# Minibinder mutations against a YceI family protein

The target is a YceI family protein from Betaproteobacteria.

Target sequence: MSLTMVMFRSFVPPLGALLLAATQAGAQGVLIDKSEIRFVSKQMGVNVEGRFRKWKANIVFVPKDLDRSKADLEIDLGSIDLASEESETELKRPLWFDTSKFPVAKFVSSSIRNVGPDKYEVAGALTIKGVTKDAVVPFALKKDASGNSLAEGNFTLKRLDYRVGEKEWADTETVANDVIVRVRMVLPPVQG

Starting binder: MYELILALIALGLLIVRLFHELDEEAKAKGKDPDELEKEKRALMKEIRELIKEAQEEEEREKQ

Predicted complex (target, then binder):
Amino acid sequence: MSLTMVMFRSFVPPLGALLLAATQAGAQGVLIDKSEIRFVSKQMGVNVEGRFRKWKANIVFVPKDLDRSKADLEIDLGSIDLASEESETELKRPLWFDTSKFPVAKFVSSSIRNVGPDKYEVAGALTIKGVTKDAVVPFALKKDASGNSLAEGNFTLKRLDYRVGEKEWADTETVANDVIVRVRMVLPPVQG
Amino acid sequence: MYELILALIALGLLIVRLFHELDEEAKAKGKDPDELEKEKRALMKEIRELIKEAQEEEEREKQ
Repeated sequence: MSLTMVMFRSFVPPLGALLLAATQAGAQGVLIDKSEIRFVSKQMGVNVEGRFRKWKANIVFVPKDLDRSKADLEIDLGSIDLASEESETELKRPLWFDTSKFPVAKFVSSSIRNVGPDKYEVAGALTIKGVTKDAVVPFALKKDASGNSLAEGNFTLKRLDYRVGEKEWADTETVANDVIVRVRMVLPPVQG
Repeated sequence: MYELILALIALGLLIVRLFHELDEEAKAKGKDPDELEKEKRALMKEIRELIKEAQEEEEREKQ
């Protein structure tokens, strides 16, 4: 038996082909590569951080006319990224997100208001696991070195209000009721 | 100490595994789901008390 004859007619693509890997702006111009949605949950006294790999945002931000502004967000809950696949699998089960029945979390803004220099609040309806609650998310606006607009919001939700982690996991001393959610949305400069 | 933190993270995963095995055993035996939930919550309470004691000891050792 011939052991191996490596006839390797490899055609190595030029390095420039890798530079054409898509840099895509999300819907409404959001720079997905620079944007993120993270959360922090305290479990048994230890902070555990996660993020979502897939989400969509429809952001229209008109600082001089906030009545025309909106910020809608859809998060693919199955895209959860944690330290371990076992934890990711558990959070998709019916006791947690129940992603087979409720694959997305959704925020639909109702109003945006200015509350100080470069500080705003977006009010809207947050739906997780089929439960809808009003939420008010404070966010700060700033510019990055490239002139992009950075909107950074940080708010706390109570997981049990959305029936996430009930029954044997409902003890808030074991898994905190508070979940800190951090959102960074990066928008390109307005073209003149 | 970081070893306690790592142990607590690993313990969380072991609890998830234990509860899944209890679920499978209960299905096979036709056990009342409400009784199973009560047993799991009692176990969780005992585990939480042990964790609190370990965390309090770790804090005292840092003094």

All structures here are computed, and each outcome comes from comparing predicted interfaces rather than from measurement.

## 1. I15H, K40R, R48P

This candidate is expected to be a much weaker binder than the starting design. In that design, Ile15 rests against target Met44 and Trp169, Lys40 forms a salt bridge with target Glu168, and Arg48 pairs with target Asp171 and Glu173. The candidate cannot be placed reliably, so its contacts are unknown. Proline is a plausible culprit, since it removes a charge and tends to break the binder's second helix.

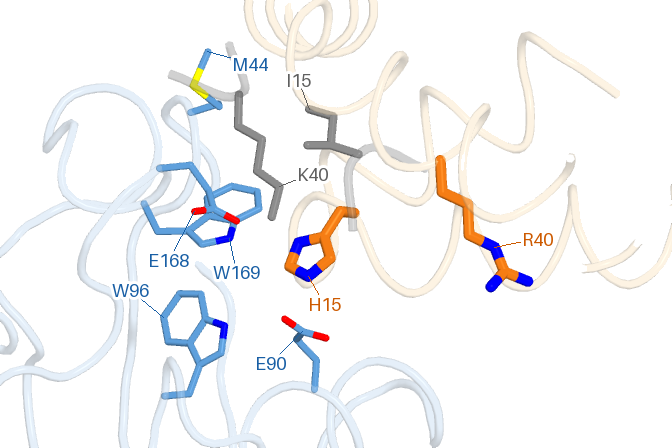
I15H and K40R near target Met44, Glu168 and Trp169, with old side chains gray, new ones orange and target residues blue. Only one of the repeated predictions is pictured each time, with dashes for its possible hydrogen bonds; a bond that most other predictions lack is treated as absent in the text.

## 2. R17K, K40N, R48I

These mutations are predicted to reduce affinity sharply, and again no dependable binding position emerges. The binder loses the charges that pair with target Glu168, Asp171 and Glu173, while Lys17 offers a shorter replacement for the arginine that bridges to target Glu86. Losing charge complementarity on such an acidic surface probably explains much of the drop.

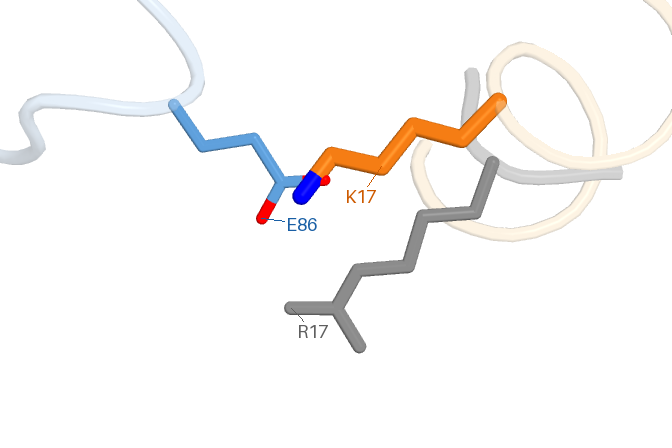
R17K beside target Glu86, with the candidate superimposed on the earlier design's pose.

## 3. L13F, I15L, Q55N

The candidate comes out behind in the prediction. Originally Leu13 touches target Glu86, Ile15 meets target Met44 and Trp169, and Gln55 hydrogen bonds to the backbone of that methionine. The mutations keep each residue's broad character but alter its shape or reach. With the modelled placement uncertain, the contacts cannot say which one matters.

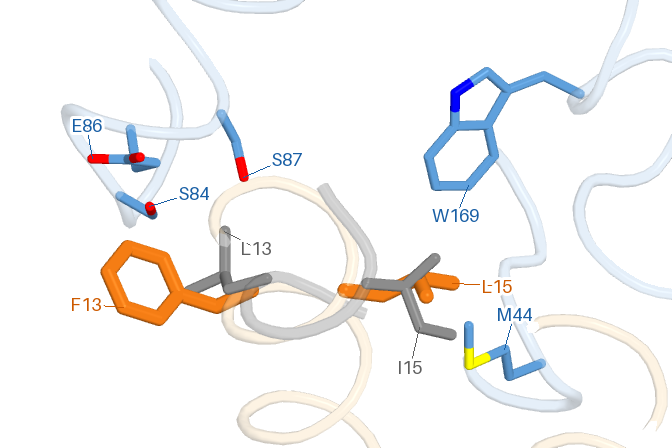
L13F and I15L with target Met44, Glu86 and Trp169.

## 4. I15Y, K40E, K52R

Together, these mutations are predicted to be harmful. None of the new residues holds a lasting contact, so the packing of Ile15 and the salt bridge of Lys40 are gone. The binder shifts: Leu13 moves onto target Trp169, while Leu8 leaves target Val46 and Arg17 stops lying against target Glu86. Repulsion between the new Glu40 and target Glu168 may contribute, as may tyrosine's bulk.

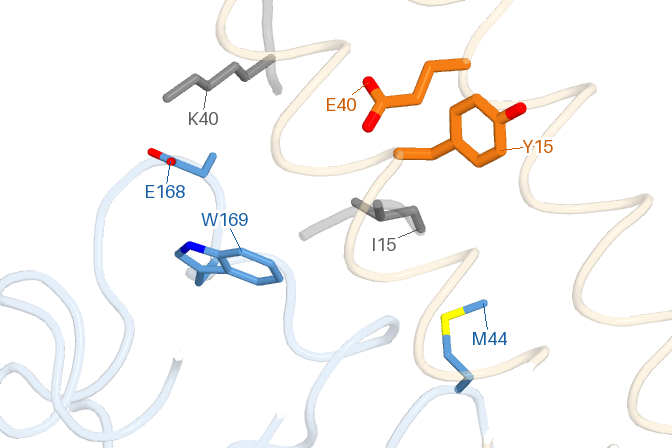
I15Y and K40E with target Met44, Glu168 and Trp169.

## 5. L8H, L13K, M44L

This set is expected to enhance affinity, and the candidate replaces the starting design as the incumbent. His8 keeps leucine's contact with target Val46 and adds a hydrogen bond to the backbone of target Gln43. Lys13 lies along target Ser84 and Glu86, where a positive charge should be welcome. Binder Leu44 retains methionine's contacts with target Trp169 and Thr174 and also reaches Glu168. Nearby, Ile9 trades target Val46 for Ala83. Any of the three mutations could carry the gain.

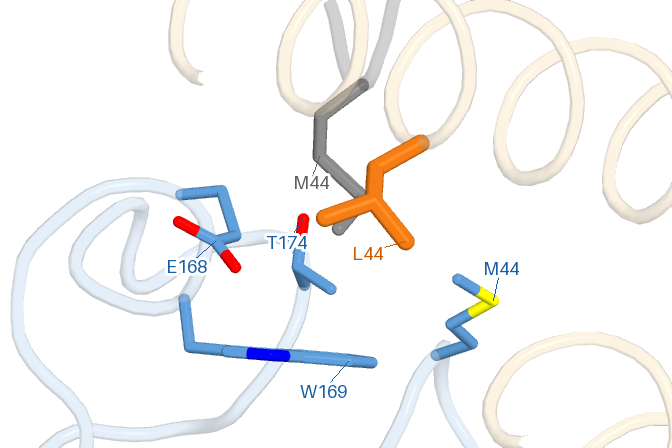
Binder mutation M44L with target Glu168, Trp169 and Thr174.

## 6. I5Q, V16L

The prediction puts this pair ahead, and both mutations are carried forward. In the incumbent, Ile5 has no lasting contact, and Gln5 only grazes target Val46 and Asn47. The clearer change is at binder position 16, where valine meets target Glu90 but the longer leucine spans Glu86, Glu90 and Trp169. Better filling of that space is the likelier explanation, though it is not tested alone.

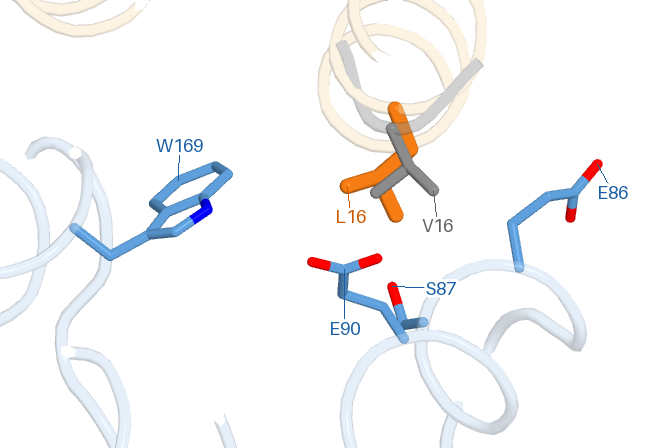
V16L among target Glu86, Ser87, Glu90 and Trp169.

## 7. L16E, K40E, L44F, R48E

A far weaker binder is expected here, and the candidate finds no trustworthy position on the target. Glutamates replace Leu16, which sits by target Glu86 and Glu90, and Lys40 and Arg48, which pair with target Glu168, Asp171 and Glu173. Each puts negative charge beside negative charge, so repulsion is the natural inference. Any effect of the bulkier Phe44 near target Trp169 is masked.

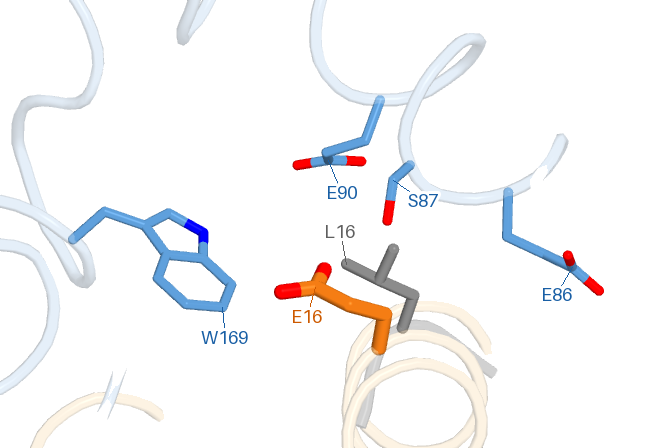
L16E, overlaid on the earlier design's pose, with target Glu86, Glu90 and Trp169.

## 8. K13L, R41Y, L44H

This candidate falls far behind in the prediction, with a placement too uncertain to read. It removes the positive charges of Lys13, beside target Glu86, and Arg41, beside target Glu168. It also puts a polar ring where Leu44 sits against target Trp169. Both charge matching and nonpolar packing may suffer.

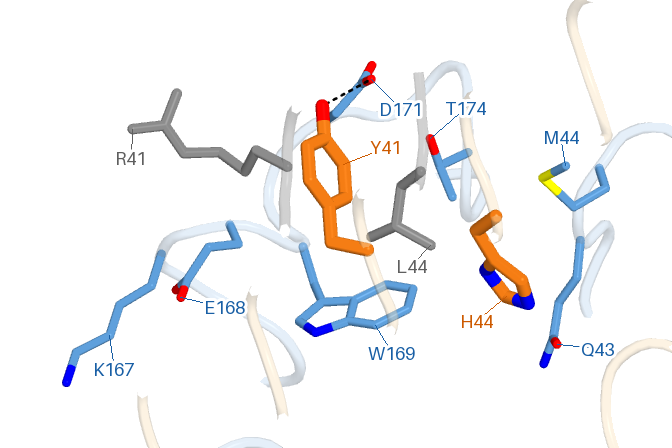
L44H and R41Y with target Lys167, Glu168, Trp169 and Thr174.

## 9. I9R, I15V, F19V

These mutations are predicted to be harmless but no improvement, so the incumbent stays. Arg9 only brushes target Ala83, where isoleucine sits firmly. Val15 is as marginal against target Met44 and Trp169 as Ile15 now is, and Val19 keeps phenylalanine's contact with Trp169. Binder His20 gains a hydrogen bond to target Glu90 while some packing elsewhere fades, so small effects may cancel.

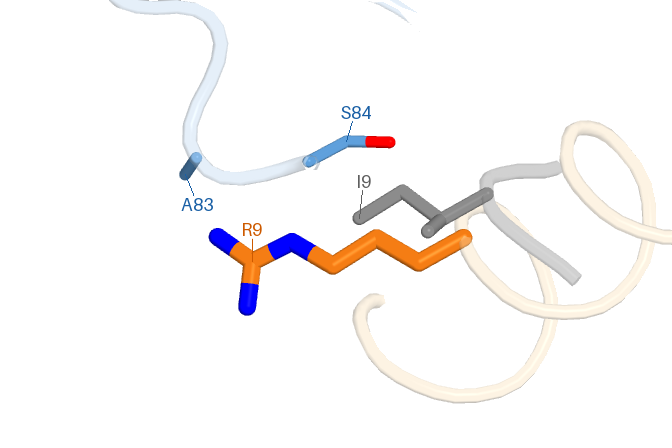
I9R beside target Ala83 and Ser84.

## 10. G12M, I47A, I51V

The candidate is expected to be a stronger binder and becomes the incumbent. Gly12 has no side chain to offer, whereas Met12 reaches target Trp169, a good partner for a flexible nonpolar chain. Replacing glycine may also steady the first helix. The smaller Ala47 and Val51 both keep contact with target Met44, and binder His8 gains a hydrogen bond to target Gln43. Met12 is an appealing explanation, but its share is not isolated.

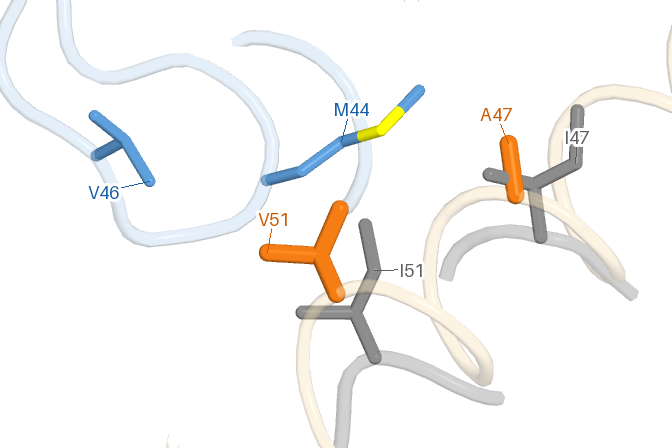
I51V and I47A with target Met44 and Val46.

## 11. E37R, A47G, R48M

Affinity is expected to fall with this combination. Met48 preserves arginine's packing against target Met44, Glu173 and Thr174, but not its salt bridges to Asp171 and Glu173 or its hydrogen bond to Thr174. Arg37 brings a positive charge close to target Lys167, where glutamate is complementary, and Gly47 scarcely reaches target Met44. All three are plausible costs.

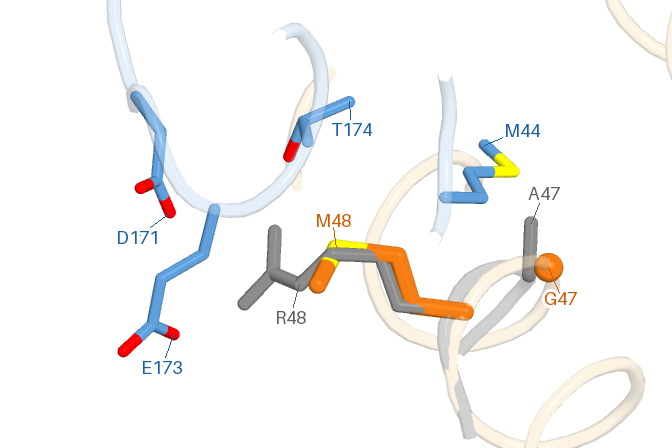
R48M and A47G with target Met44, Asp171, Glu173 and Thr174.

## 12. I9M, E37D

The pair comes out behind the incumbent in the prediction. Met9 meets target Ala83 just as isoleucine does. Asp37, however, loses glutamate's packing against target Lys167 and Glu168 and leaves its negative charge near Glu168. Binder Arg48 also loses its salt bridge to target Glu173. Position 37 seems to depend on reach as well as charge.

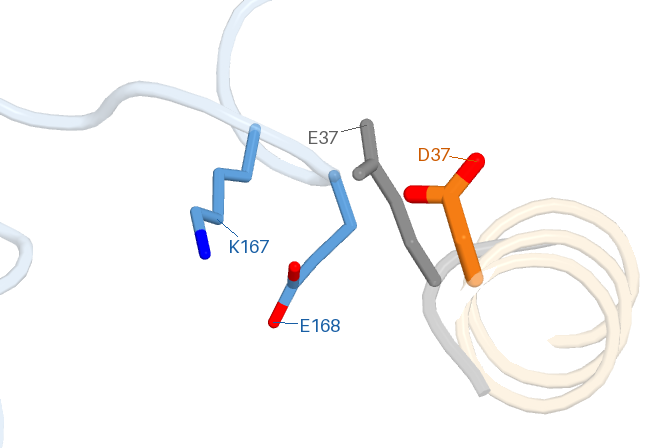
E37D beside target Lys167 and Glu168.

## 13. L14A, H20R, L50I, Q55I

These four mutations are predicted to be helpful, and all pass into the incumbent. His20 has no stable contact at this stage, but Arg20 forms a salt bridge with target Glu90 and lies against Arg93, despite their like charges. Ile55 settles against target Gly45, which glutamine only skims. Binder positions 14 and 50 make no lasting target contact before or after, so the gain more likely comes from Arg20, Ile55 or both.

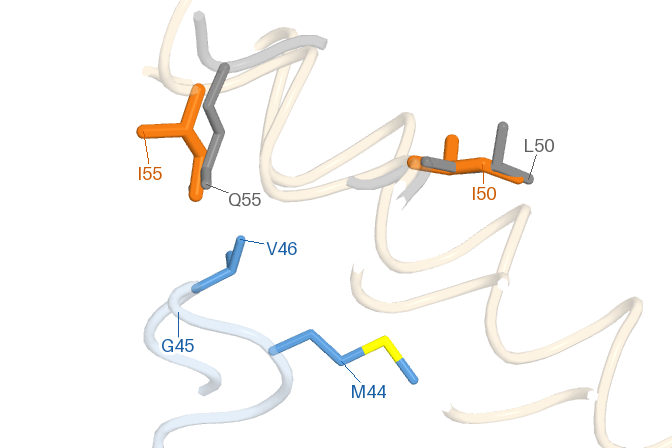
Q55I and L50I with target Met44, Gly45 and Val46.

## 14. L6K, D23E, R41K

Predicted affinity is essentially unchanged, and the incumbent stands. The longer Glu23 reaches target Arg93 to form a salt bridge that aspartate does not make. Lys41 stays against target Glu168 but loses arginine's hydrogen bond to the backbone of target Lys167. Position 6 remains off the interface. A new salt bridge does not guarantee a better prediction.

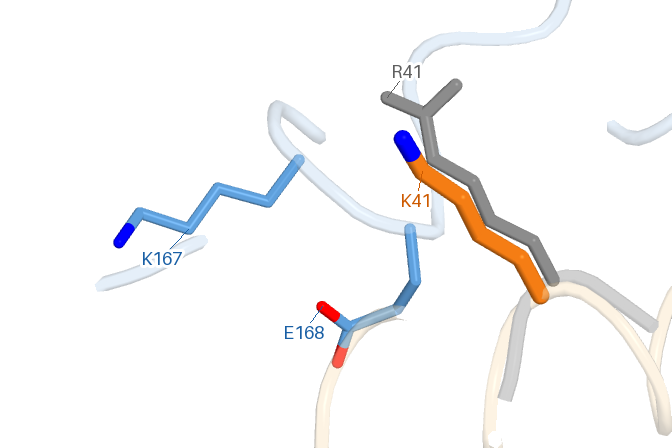
R41K beside target Lys167 and Glu168.

## 15. A10E, R41K

This candidate comes out level in the prediction and is not adopted. Neither alanine nor glutamate at binder position 10 engages the target. Lys41 again keeps its contact with target Glu168 and gives up the backbone bond to Lys167, while binder Lys13 regains contact with target Ser84. Two neutral results with R41K suggest that this backbone bond is dispensable.

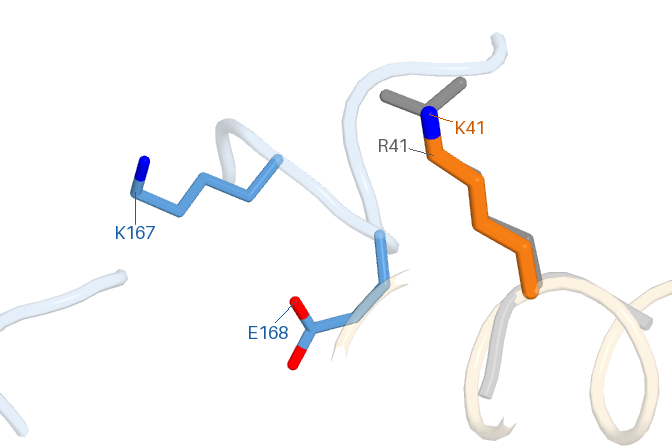
R41K with target Lys167 and Glu168.

## 16. L16M, R17M, L44W, R48Q

The result is expected to be a weaker binder, despite some new contacts. Met16 adds target Ser87, and Trp44 adds target Met44 and a hydrogen bond to the backbone of target Glu168. However, Met17 loses the salt bridge to target Glu86, which binder Lys13 takes up. Gln48 hydrogen bonds to target Asp171 and Thr174 but cannot reproduce arginine's salt bridges. The lost charges may outweigh the added packing.

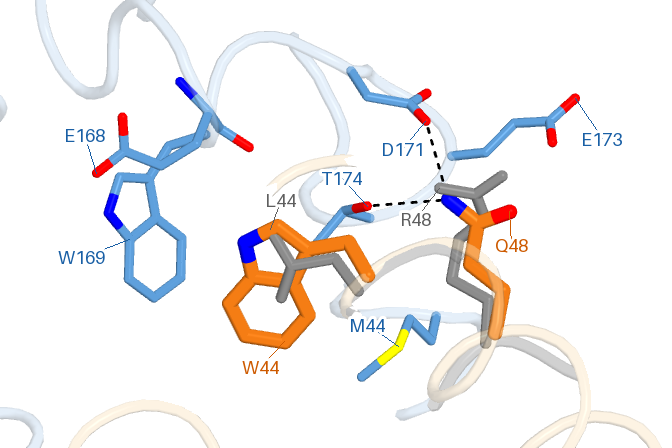
R48Q and L44W with target Met44, Glu168, Trp169, Asp171, Glu173 and Thr174.

## 17. L4F, Q5L, R48F

These mutations are expected to reduce affinity. Phe4 has a looser hold on target Val46 than leucine does. Leu5 gains contact with Val46 but loses the hydrogen bond that Gln5 now makes to the backbone of target Asn47. Phe48 still touches target Met44 and Glu173, without arginine's salt bridges or its bond to Thr174. As with methionine there, packing seems a poor substitute for charge.

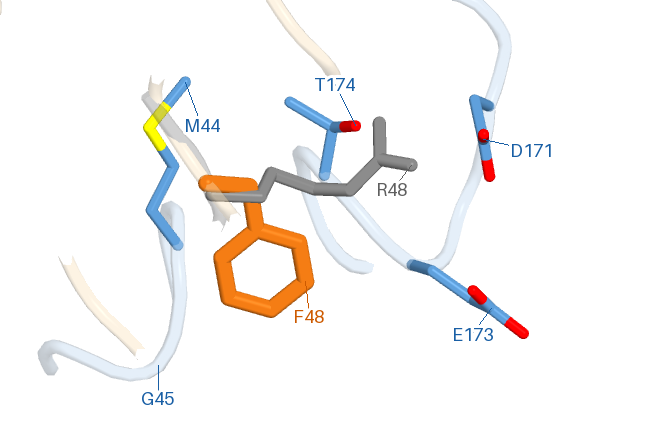
R48F with target Met44, Asp171, Glu173 and Thr174.

## 18. H8L, A47K, I55K

The set is predicted to be neutral, so the incumbent remains. Leu8 gives up histidine's hydrogen bond to target Gln43, but keeps its contacts with Gln43 and Val46 and adds Met44. Lys47 only brushes target Met44, and Lys55 exchanges packing against target Gly45 for a hydrogen bond to its backbone. This stretch of the target appears to accept either polar or nonpolar partners.

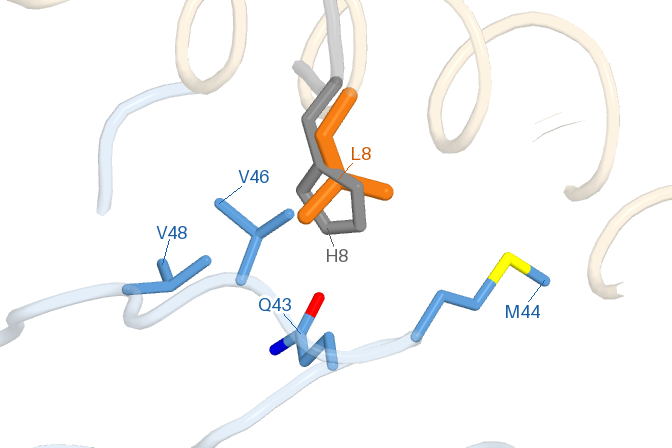
H8L with target Gln43, Met44, Val46 and Val48.

## The resulting design

The best design overall is candidate 13, which accumulates the mutations of candidates 5, 6, 10 and 13. It is expected to be a much stronger binder than the starting design, and its interface is predicted with confidence.

Final binder: MYELQLAHIALMKAILRLFRELDEEAKAKGKDPDELEKEKRALLKEAREIVKEAIEEEEREKQ

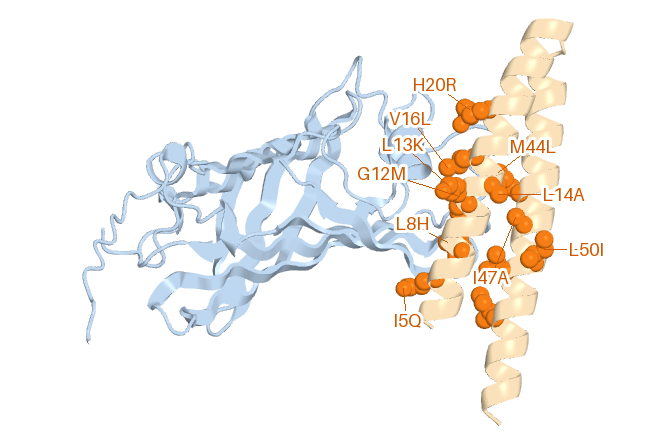
The final complex, with the target pale blue, the binder pale orange and side chains that differ from the start as orange spheres.

## What this target wants

The predictions favor positive charge facing the target's acidic residues. Binder Arg48 is the clearest case, pairing with Asp171 and Glu173 and hydrogen bonding to Thr174. Every candidate that replaces it falls behind, though always alongside other mutations. The same holds for Lys40, opposite target Glu168, and Arg17, opposite Glu86. Lys13 by target Glu86 and Arg20 by Glu90 extend the pattern, and binder position 41 accepts arginine or lysine.

Around target Trp169, the predictions favor nonpolar side chains: methionine at binder position 12, leucine at 16 and 44, and phenylalanine or valine at 19. Modest side chains, Ala47 and Val51, suffice against target Met44. Along target Gln43 to Asn47, binder Leu4, His8 and Ile55 supply packing and Gln5 a backbone hydrogen bond, with some apparent latitude at positions 8 and 55.

The predictions argue against glutamate at binder positions 16, 40 and 48, uncharged replacements for Arg48, and rings at position 44. Glu37 is best left alone, since candidates with arginine or aspartate there meet a like charge on target Lys167 or Glu168 and fall behind. Because every candidate combines mutations, these preferences are inferences that single mutations would need to confirm.